Interviewer: The target is a fibronectin type-III domain-containing protein from Blautia: MEKSPAKNQASISWKPVKSITAYQIQYSTSSNFKGAKTITAKGSSKSAILKKLTRGKKYYIRIRTYKTVSKKNYYSVWSRTSSVKIK

The starting antibody Fv, with its heavy chain (HC) and light chain (LC) each numbered sequentially, is: VH: EVQLLQSGAELVRPGALVKLSCKASGFTSDDGFLHWVKQRPEQGLEWFGWIDPDDGPPIYDPKFQGKASITADTSSNTAYLQLSSLTSEDTAVYYCAGEDTLIQALAYWGQGTSVTVSS VL: DVLMTQTPLSLPVSLGDQASISCRSSQSLLHFSGENFLEWYLQKPGQSPKLLIYKASNRFSGVPDRFSGSGSGTDFTLKISRVEAEDLGVYYCFQSNQEPRTFGGGTKLEIK

The two are predicted to dock like this:
Amino acid sequence: MEKSPAKNQASISWKPVKSITAYQIQYSTSSNFKGAKTITAKGSSKSAILKKLTRGKKYYIRIRTYKTVSKKNYYSVWSRTSSVKIK
Amino acid sequence: EVQLLQSGAELVRPGALVKLSCKASGFTSDDGFLHWVKQRPEQGLEWFGWIDPDDGPPIYDPKFQGKASITADTSSNTAYLQLSSLTSEDTAVYYCAGEDTLIQALAYWGQGTSVTVSS
Amino acid sequence: DVLMTQTPLSLPVSLGDQASISCRSSQSLLHFSGENFLEWYLQKPGQSPKLLIYKASNRFSGVPDRFSGSGSGTDFTLKISRVEAEDLGVYYCFQSNQEPRTFGGGTKLEIK
């Protein structure tokens, strides 16, 4: 679920996935994620806050998980693209 | 009421280029994404991609990238599908479909545009 | 890509019968939100596809309650409790959980 609860911010929440190392979240004003910013959330997390976003802009968001095995990361596919307009 | 009105049927020769249009009324860039779907004669549905008219860069099924070019003009509320280097495999009906933001599904469909590639 | 497999390919029925159509995906359609992004469409002869069911089990506005969708993850079912003549056509499942979005091969509901 994606919301803009405060100016210049978006909040994302999800159902936790078991047995993963972390979540990788990408966001961008472009639907193809060109120039996207990426943040990492701990595997125990169920939400993240995106800050310093431009008001009135629509941001596209996608999330994936990864598991670290022997110092290598193995990624899931990206989720479907979602969007939120920033207040 | 949402309506998607597609351009008329096309009869074209192999190697040609065609540009199909889909004009939306009652459906704006804030309402969701516009998708293109192909259906060959007596065949199933194939998803080509979508575009957010606000944004510009479309998303394609990689199989059709290069064959298809999806664009939009927000001032006229119209999306376009351009098909290049046409072959008999491109003979199909092409639908535009509107994804509703709240239900996140293809709630609205145009009437389809028939493209016939004939030598 | 997510492969969508529908069974049966053809489903002959008598009017008033219950009909059941299966859709299986090669990957889970369960999104991080808890929703399954699986849709059902009906294409009647000579018409555009029309949305019946979204997020696996929700009827779209105007869809009769004799249509019901169920399932989660990789296995989904569309049921029609009492088939009417207006229900005839080809039914497609569709996953919108990841790109590229993909249709099933279709199930033709036809009179015996």

Designer: The structures and the direction of every change in binding are computed predictions, with no measurement to confirm them.

Interviewer: What happens with HC Ile59 to Thr?

Designer: Ile59, in CDR-H2, rests against target Asn32. The variant is a poorer predicted binder, so the starting design remains the running best. No reliable pose emerges, but the smaller, more polar threonine probably covers that surface less well.

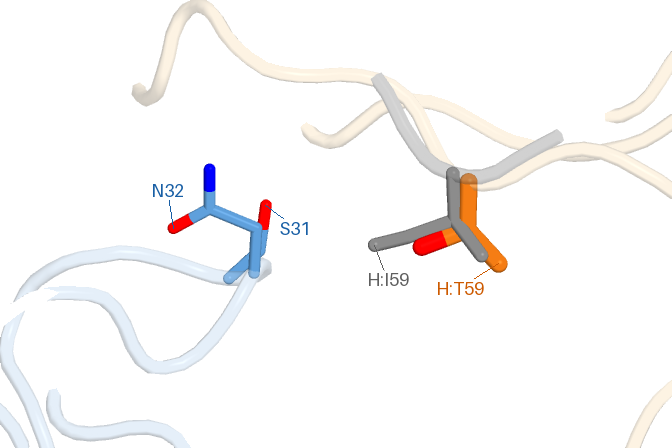
HC Ile59 to Thr near target Ser31 and Asn32, with the old side chain gray, the new one orange and target residues blue, as in all close-ups. Only one of the repeated predictions is pictured each time, with dashes for its possible hydrogen bonds; the text goes by what most predictions agree on, which may be fewer bonds.

Interviewer: And LC Phe37 to Gln?

Designer: Phe37, in CDR-L1, lies against target Arg80. This is a much poorer predicted binder, and its placement is uncertain. An aromatic face suits arginine's flat, charged end, and glutamine likely cannot replace it.

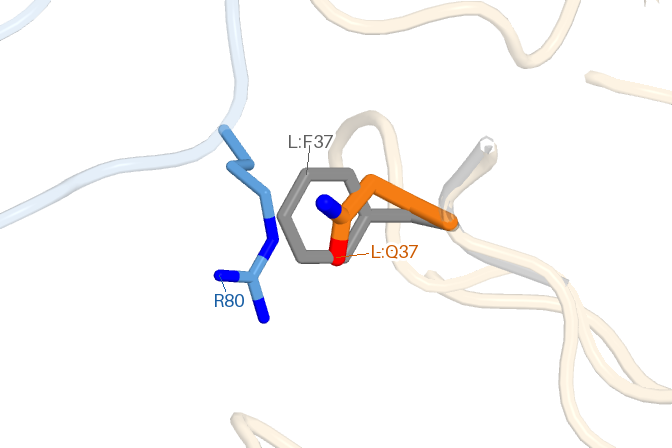
LC Phe37 to Gln beside target Arg80, overlaid on the earlier design's pose.

Interviewer: What about LC Phe37 to Leu?

Designer: That trades the ring on target Arg80 for a branched hydrocarbon. The result is a poorer predicted binder, though the drop is smaller than with glutamine. Without a dependable pose, I can only infer that hydrophobic bulk does part of the ring's job.

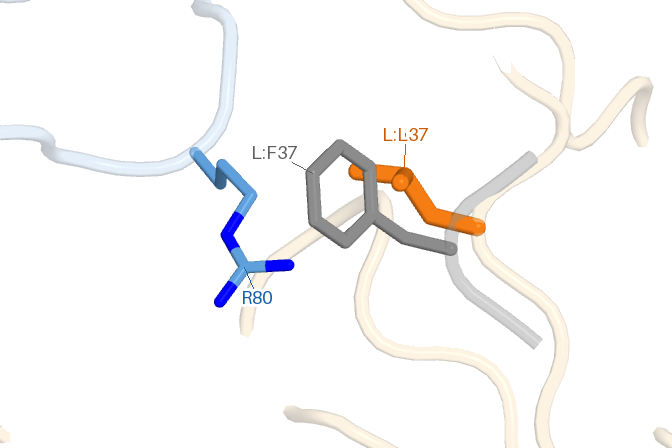
LC Phe37 to Leu beside target Arg80.

Interviewer: How does HC Pro57 to Asn fare?

Designer: Pro57, in CDR-H2, touches target Asn32, and its backbone hydrogen-bonds to target Ser31. The swap gives a better predicted binder and becomes the running best. Asn57 keeps both contacts and adds a hydrogen bond to target Ser30, although HC Phe33 loses its packing on target Tyr60. An amide plausibly suits this serine-rich loop, offering polar groups that proline's ring lacks.

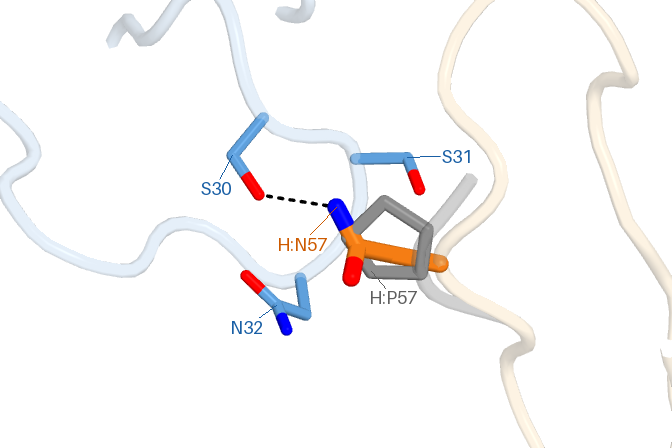
HC Pro57 to Asn with target Ser30, Ser31 and Asn32.

Interviewer: Building on that, HC Phe33 to Tyr?

Designer: Phe33, in CDR-H1, now only grazes target Ser83. Predicted binding is about the same, and the swap is not kept. The new hydroxyl hydrogen-bonds to Ser83, which may only repay the cost of shedding water.

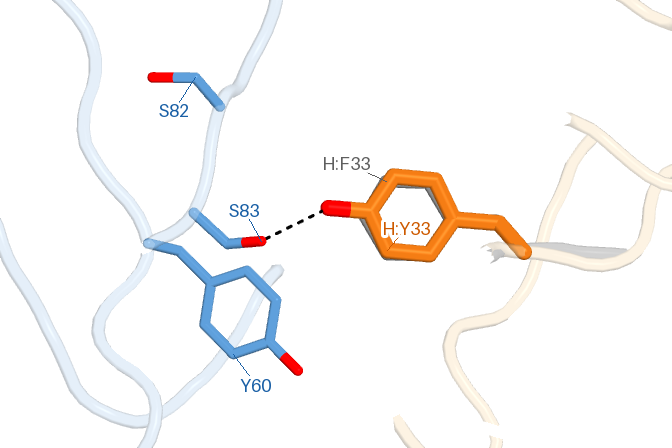
HC Phe33 to Tyr with target Tyr60, Ser82 and Ser83.

Interviewer: What does LC His31 to Tyr do?

Designer: His31, in CDR-L1, also sits against target Arg80. Tyrosine makes a poorer predicted binder. It keeps that contact, reaches target Ser79 and hydrogen-bonds to target Glu2, so the contacts don't explain the loss.

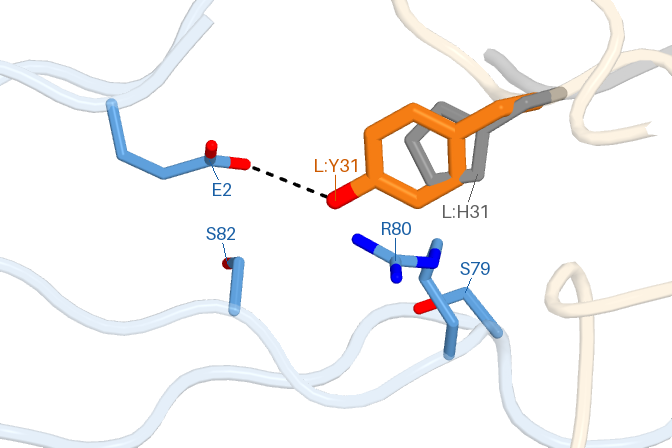
LC His31 to Tyr with target Glu2, Ser79, Arg80 and Ser82.

Interviewer: Suppose HC Asn57 to Tyr comes together with LC His31 to Tyr?

Designer: Asn57 contacts target Ser30, Ser31 and Asn32, while His31 touches target Arg80. The pair yields a far poorer predicted binder, with no trustworthy pose. The drop exceeds that of Tyr31 alone, suggesting that a bulky ring at HC 57 adds harm, at least in this combination.

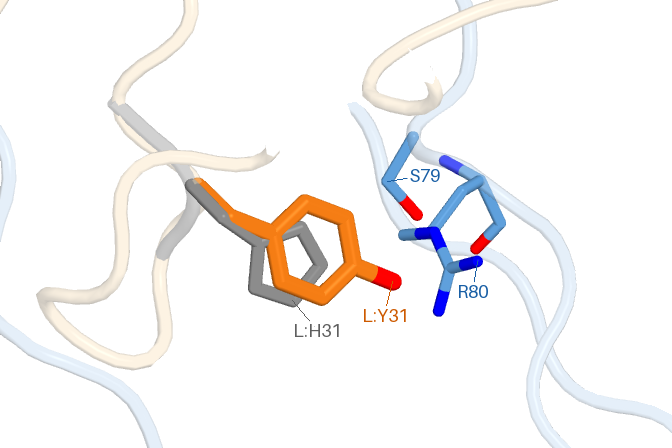
LC His31 to Tyr near target Ser79 and Arg80, overlaid on the earlier design's pose.

Interviewer: And HC Asn57 to Ser with LC Phe37 to Asn?

Designer: These replace the amide bonded to target Ser30 and the ring on target Arg80. This variant is a much poorer predicted binder and cannot be placed with confidence. Losing the ring fits the earlier pattern, but neither swap appears alone, so I can't divide the blame.

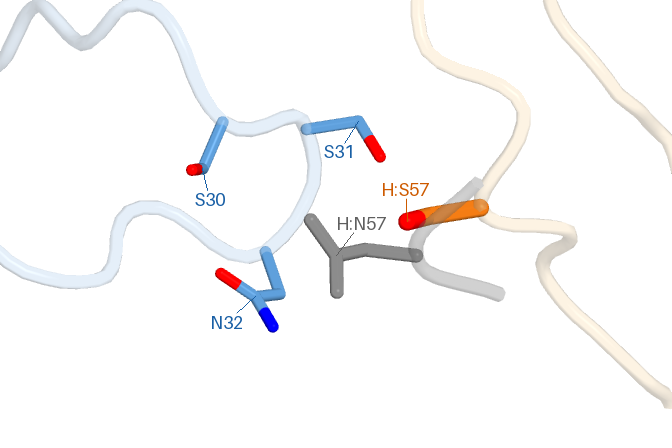
HC Asn57 to Ser with target Ser30, Ser31 and Asn32.

Interviewer: What about LC Phe37 to Leu, now that HC Asn57 is present?

Designer: Phe37 still leans on target Arg80, and leucine again gives a poorer predicted binder. The pose is unresolved, but the gain in CDR-H2 apparently doesn't make the ring dispensable.

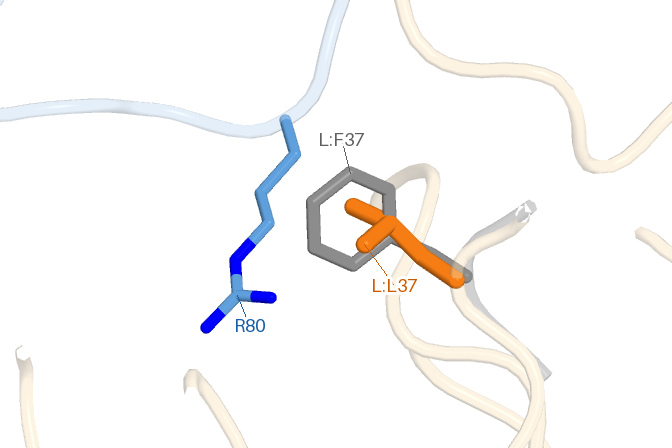
LC Phe37 to Leu next to target Arg80.

Interviewer: How about HC Gln104 to Ser?

Designer: Gln104, in CDR-H3, just brushes target Arg80. The variant is neither a better nor a poorer predicted binder, so glutamine stays. Serine hydrogen-bonds to Arg80, but that arginine already has several partners, and another may add little.

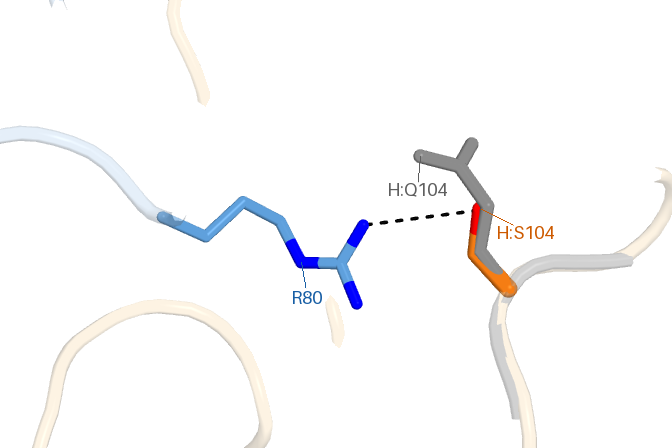
HC Gln104 to Ser beside target Arg80.

Interviewer: What comes of HC Phe33 to Tyr plus HC Thr101 to Lys?

Designer: Phe33 skims target Ser83, and Thr101, in CDR-H3, has no lasting target contact. Together the swaps make a better predicted binder, and both enter the running best. Tyr33 bonds to Ser83 as before, while Lys101 holds no steady contact. Since tyrosine alone made little difference, the lysine or the pairing presumably matters, but the contacts don't show how.

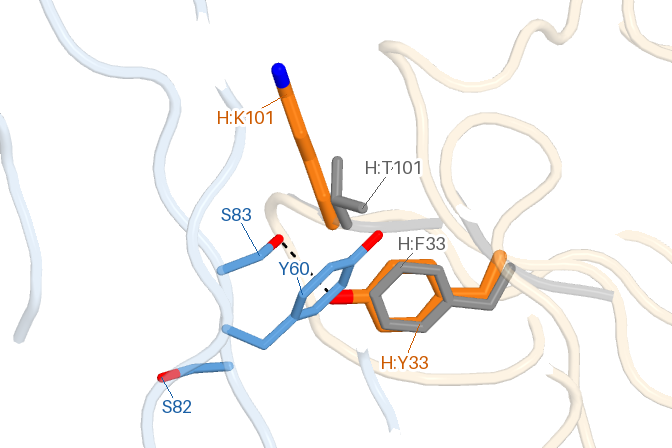
HC Phe33 to Tyr and HC Thr101 to Lys, with target Tyr60, Ser82 and Ser83.

Interviewer: Then HC Tyr33 to Met with LC Phe32 to Val?

Designer: Tyr33 has that bond to target Ser83. Phe32, in CDR-L1, nestles against target Val17, Tyr23, Ile63, Arg64, Thr65 and Ser79, and shares a backbone hydrogen bond with target Lys15. The outcome is a far poorer predicted binder, lacking a credible pose. Valine is probably too small for that largely hydrophobic patch, though the methionine could also be responsible.

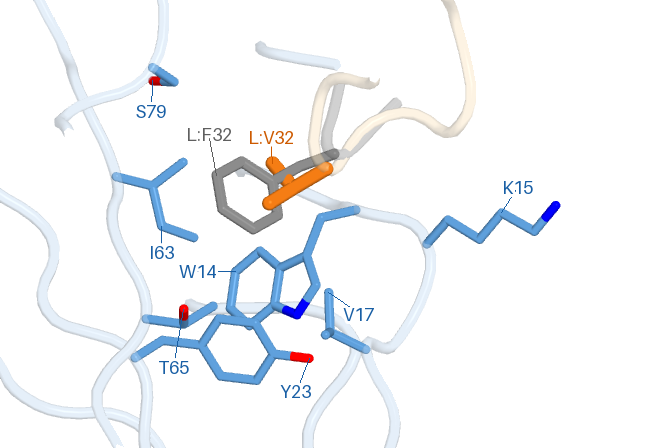
LC Phe32 to Val among target Trp14, Lys15, Val17, Tyr23, Ile63, Thr65 and Ser79.

Interviewer: And HC Thr28 to Asn?

Designer: Thr28, in CDR-H1, makes no persistent contact with the target. Predicted binding is essentially unchanged, and the swap is left behind. Asparagine finds no partner either, which probably explains the indifference.

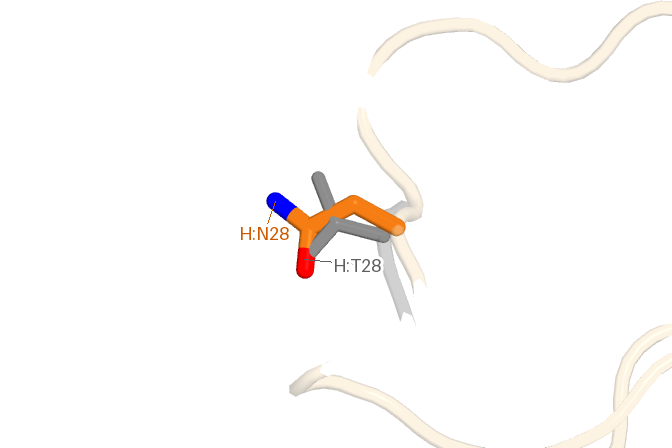
HC Thr28 to Asn, with no target residue close enough to draw.

Interviewer: What happens with HC Asp55 to Thr?

Designer: Asp55, in CDR-H2, packs against target Ser30, Ser31 and Tyr60, and hydrogen-bonds to Ser31's side chain and backbone. The variant is a much better predicted binder and takes over as the running best. Thr55 instead rests on target Lys58 and hydrogen-bonds to Tyr60.

Its neighbors adjust too. HC Trp50 gains packing on Tyr60, HC Asp54 gains a salt bridge to target Lys85, and HC Asn57 now bonds to Ser31's backbone rather than through its own. HC Ser29 loses a backbone bond to Lys58, and HC Ile59 leaves target Asn32. With aspartates already at HC 52 and 54, a neutral residue may ease charge crowding and let the loop settle better.

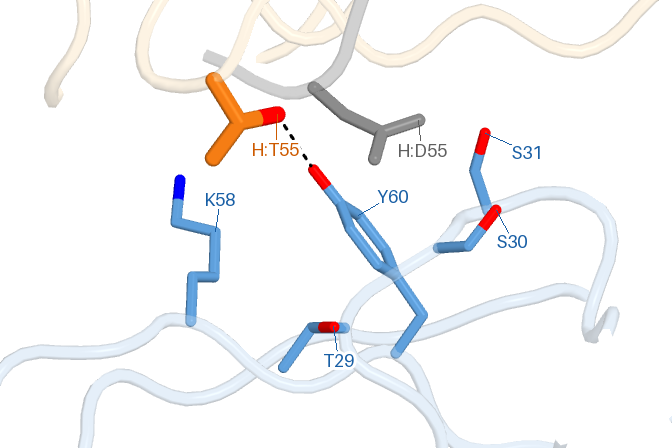
HC Asp55 to Thr with target Thr29, Ser30, Ser31, Lys58 and Tyr60.

Interviewer: How does LC His31 to Tyr behave in this background?

Designer: His31 still touches target Arg80, and replacing it produces a poorer predicted binder. Tyrosine packs on target Ser79 and Arg80, but LC Glu99 loses its hydrogen bonds to the side chain and backbone of target Thr81. The larger ring may disturb the local fit.

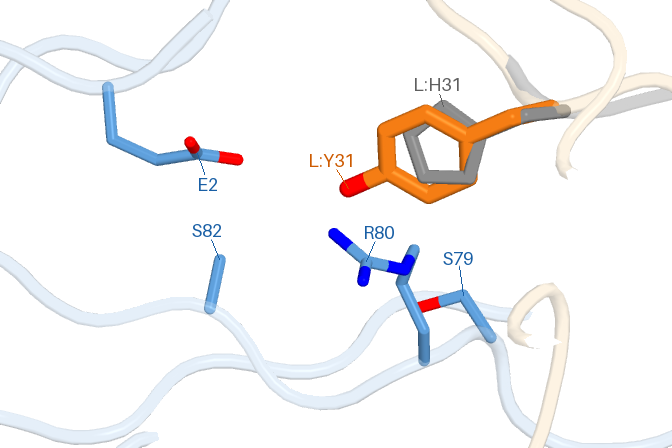
LC His31 to Tyr with target Glu2, Ser79, Arg80 and Ser82.

Interviewer: And HC Leu106 to Met alongside LC His31 to Tyr?

Designer: Leu106, in CDR-H3, has no stable target contact, while His31 lies on target Arg80. This too is a poorer predicted binder. Met106 gains no contact, Tyr31 packs as before, and the bonds to target Thr81 vanish again. The tyrosine alone seems enough to account for it.

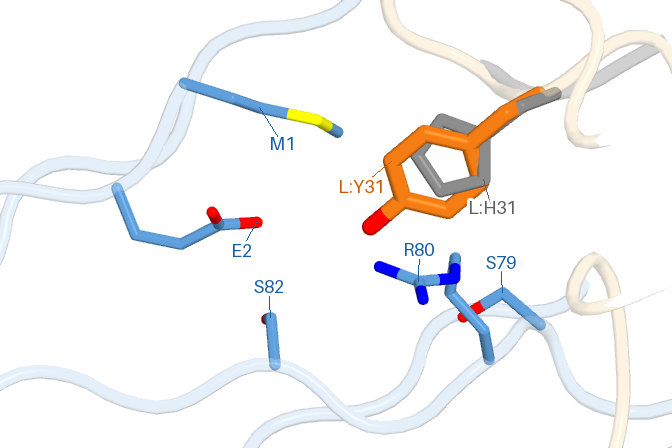
LC His31 to Tyr with target Met1, Glu2, Ser79, Arg80 and Ser82.

Interviewer: What about HC Ala107 to Pro with LC His31 to Tyr?

Designer: Ala107, also in CDR-H3, has no regular target partner, and His31 has target Arg80. The combination is a poorer predicted binder, so neither swap is kept. Pro107 engages nothing steadily, and Tyr31 lies on target Ser79 and Arg80. The bonds to target Thr81 go, as does HC Asp54's salt bridge to target Lys85. Tyrosine probably drives the loss, though proline may contribute.

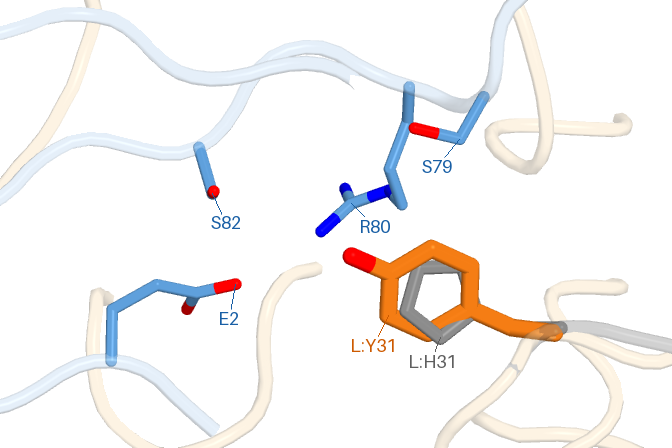
LC His31 to Tyr near target Glu2, Ser79, Arg80 and Ser82.

Interviewer: Which design is best overall?

Designer: The one carrying HC Phe33 to Tyr, Asp55 to Thr, Pro57 to Asn and Thr101 to Lys, with the LC unchanged. It is a far better predicted binder than the start, with a confidently modelled interface. Its sequence is: VH: EVQLLQSGAELVRPGALVKLSCKASGFTSDDGYLHWVKQRPEQGLEWFGWIDPDTGNPIYDPKFQGKASITADTSSNTAYLQLSSLTSEDTAVYYCAGEDKLIQALAYWGQGTSVTVSS VL: DVLMTQTPLSLPVSLGDQASISCRSSQSLLHFSGENFLEWYLQKPGQSPKLLIYKASNRFSGVPDRFSGSGSGTDFTLKISRVEAEDLGVYYCFQSNQEPRTFGGGTKLEIK

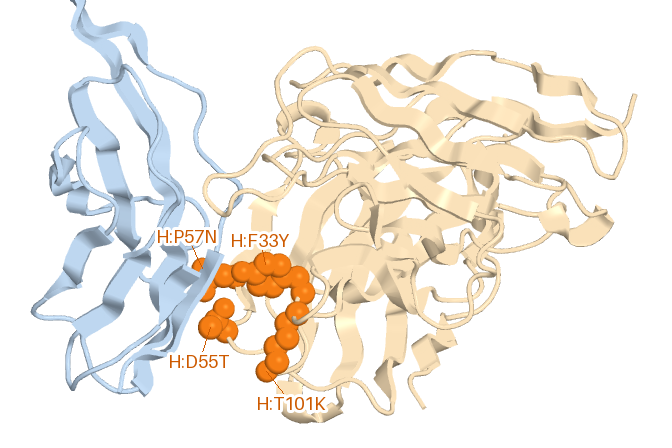
The whole final complex, with the target pale blue, the binder pale orange and side chains that differ from the start as orange spheres.

Interviewer: So what does this target want from a binder?

Designer: Around target Arg80, the predictions favor an aromatic ring at LC 37 and histidine at LC 31, supported by a salt bridge from HC Glu99 and backbone bonds from LC Ser96 and Asn97. Nearby, LC Glu99 bonds to target Thr81, and LC Phe32's large ring covers the patch around target Val17 and Ile63.

At target Lys58, Lys85, Tyr60 and Ser31, they favor acidic HC Asp52 and Asp54, a small neutral threonine at HC 55 and an amide at HC 57, with hydrophobic packing from HC Trp50 and Ile59. HC Tyr33, bonded to target Ser83, shows a gain only in company with HC Lys101.

They argue against losing the ring at LC 37, putting tyrosine at LC 31, trading HC Ile59 for threonine and, less certainly, shrinking LC Phe32 or putting a bulky ring at HC 57. An extra hydrogen bond is no guarantee of better predicted binding, especially when existing contacts are disturbed.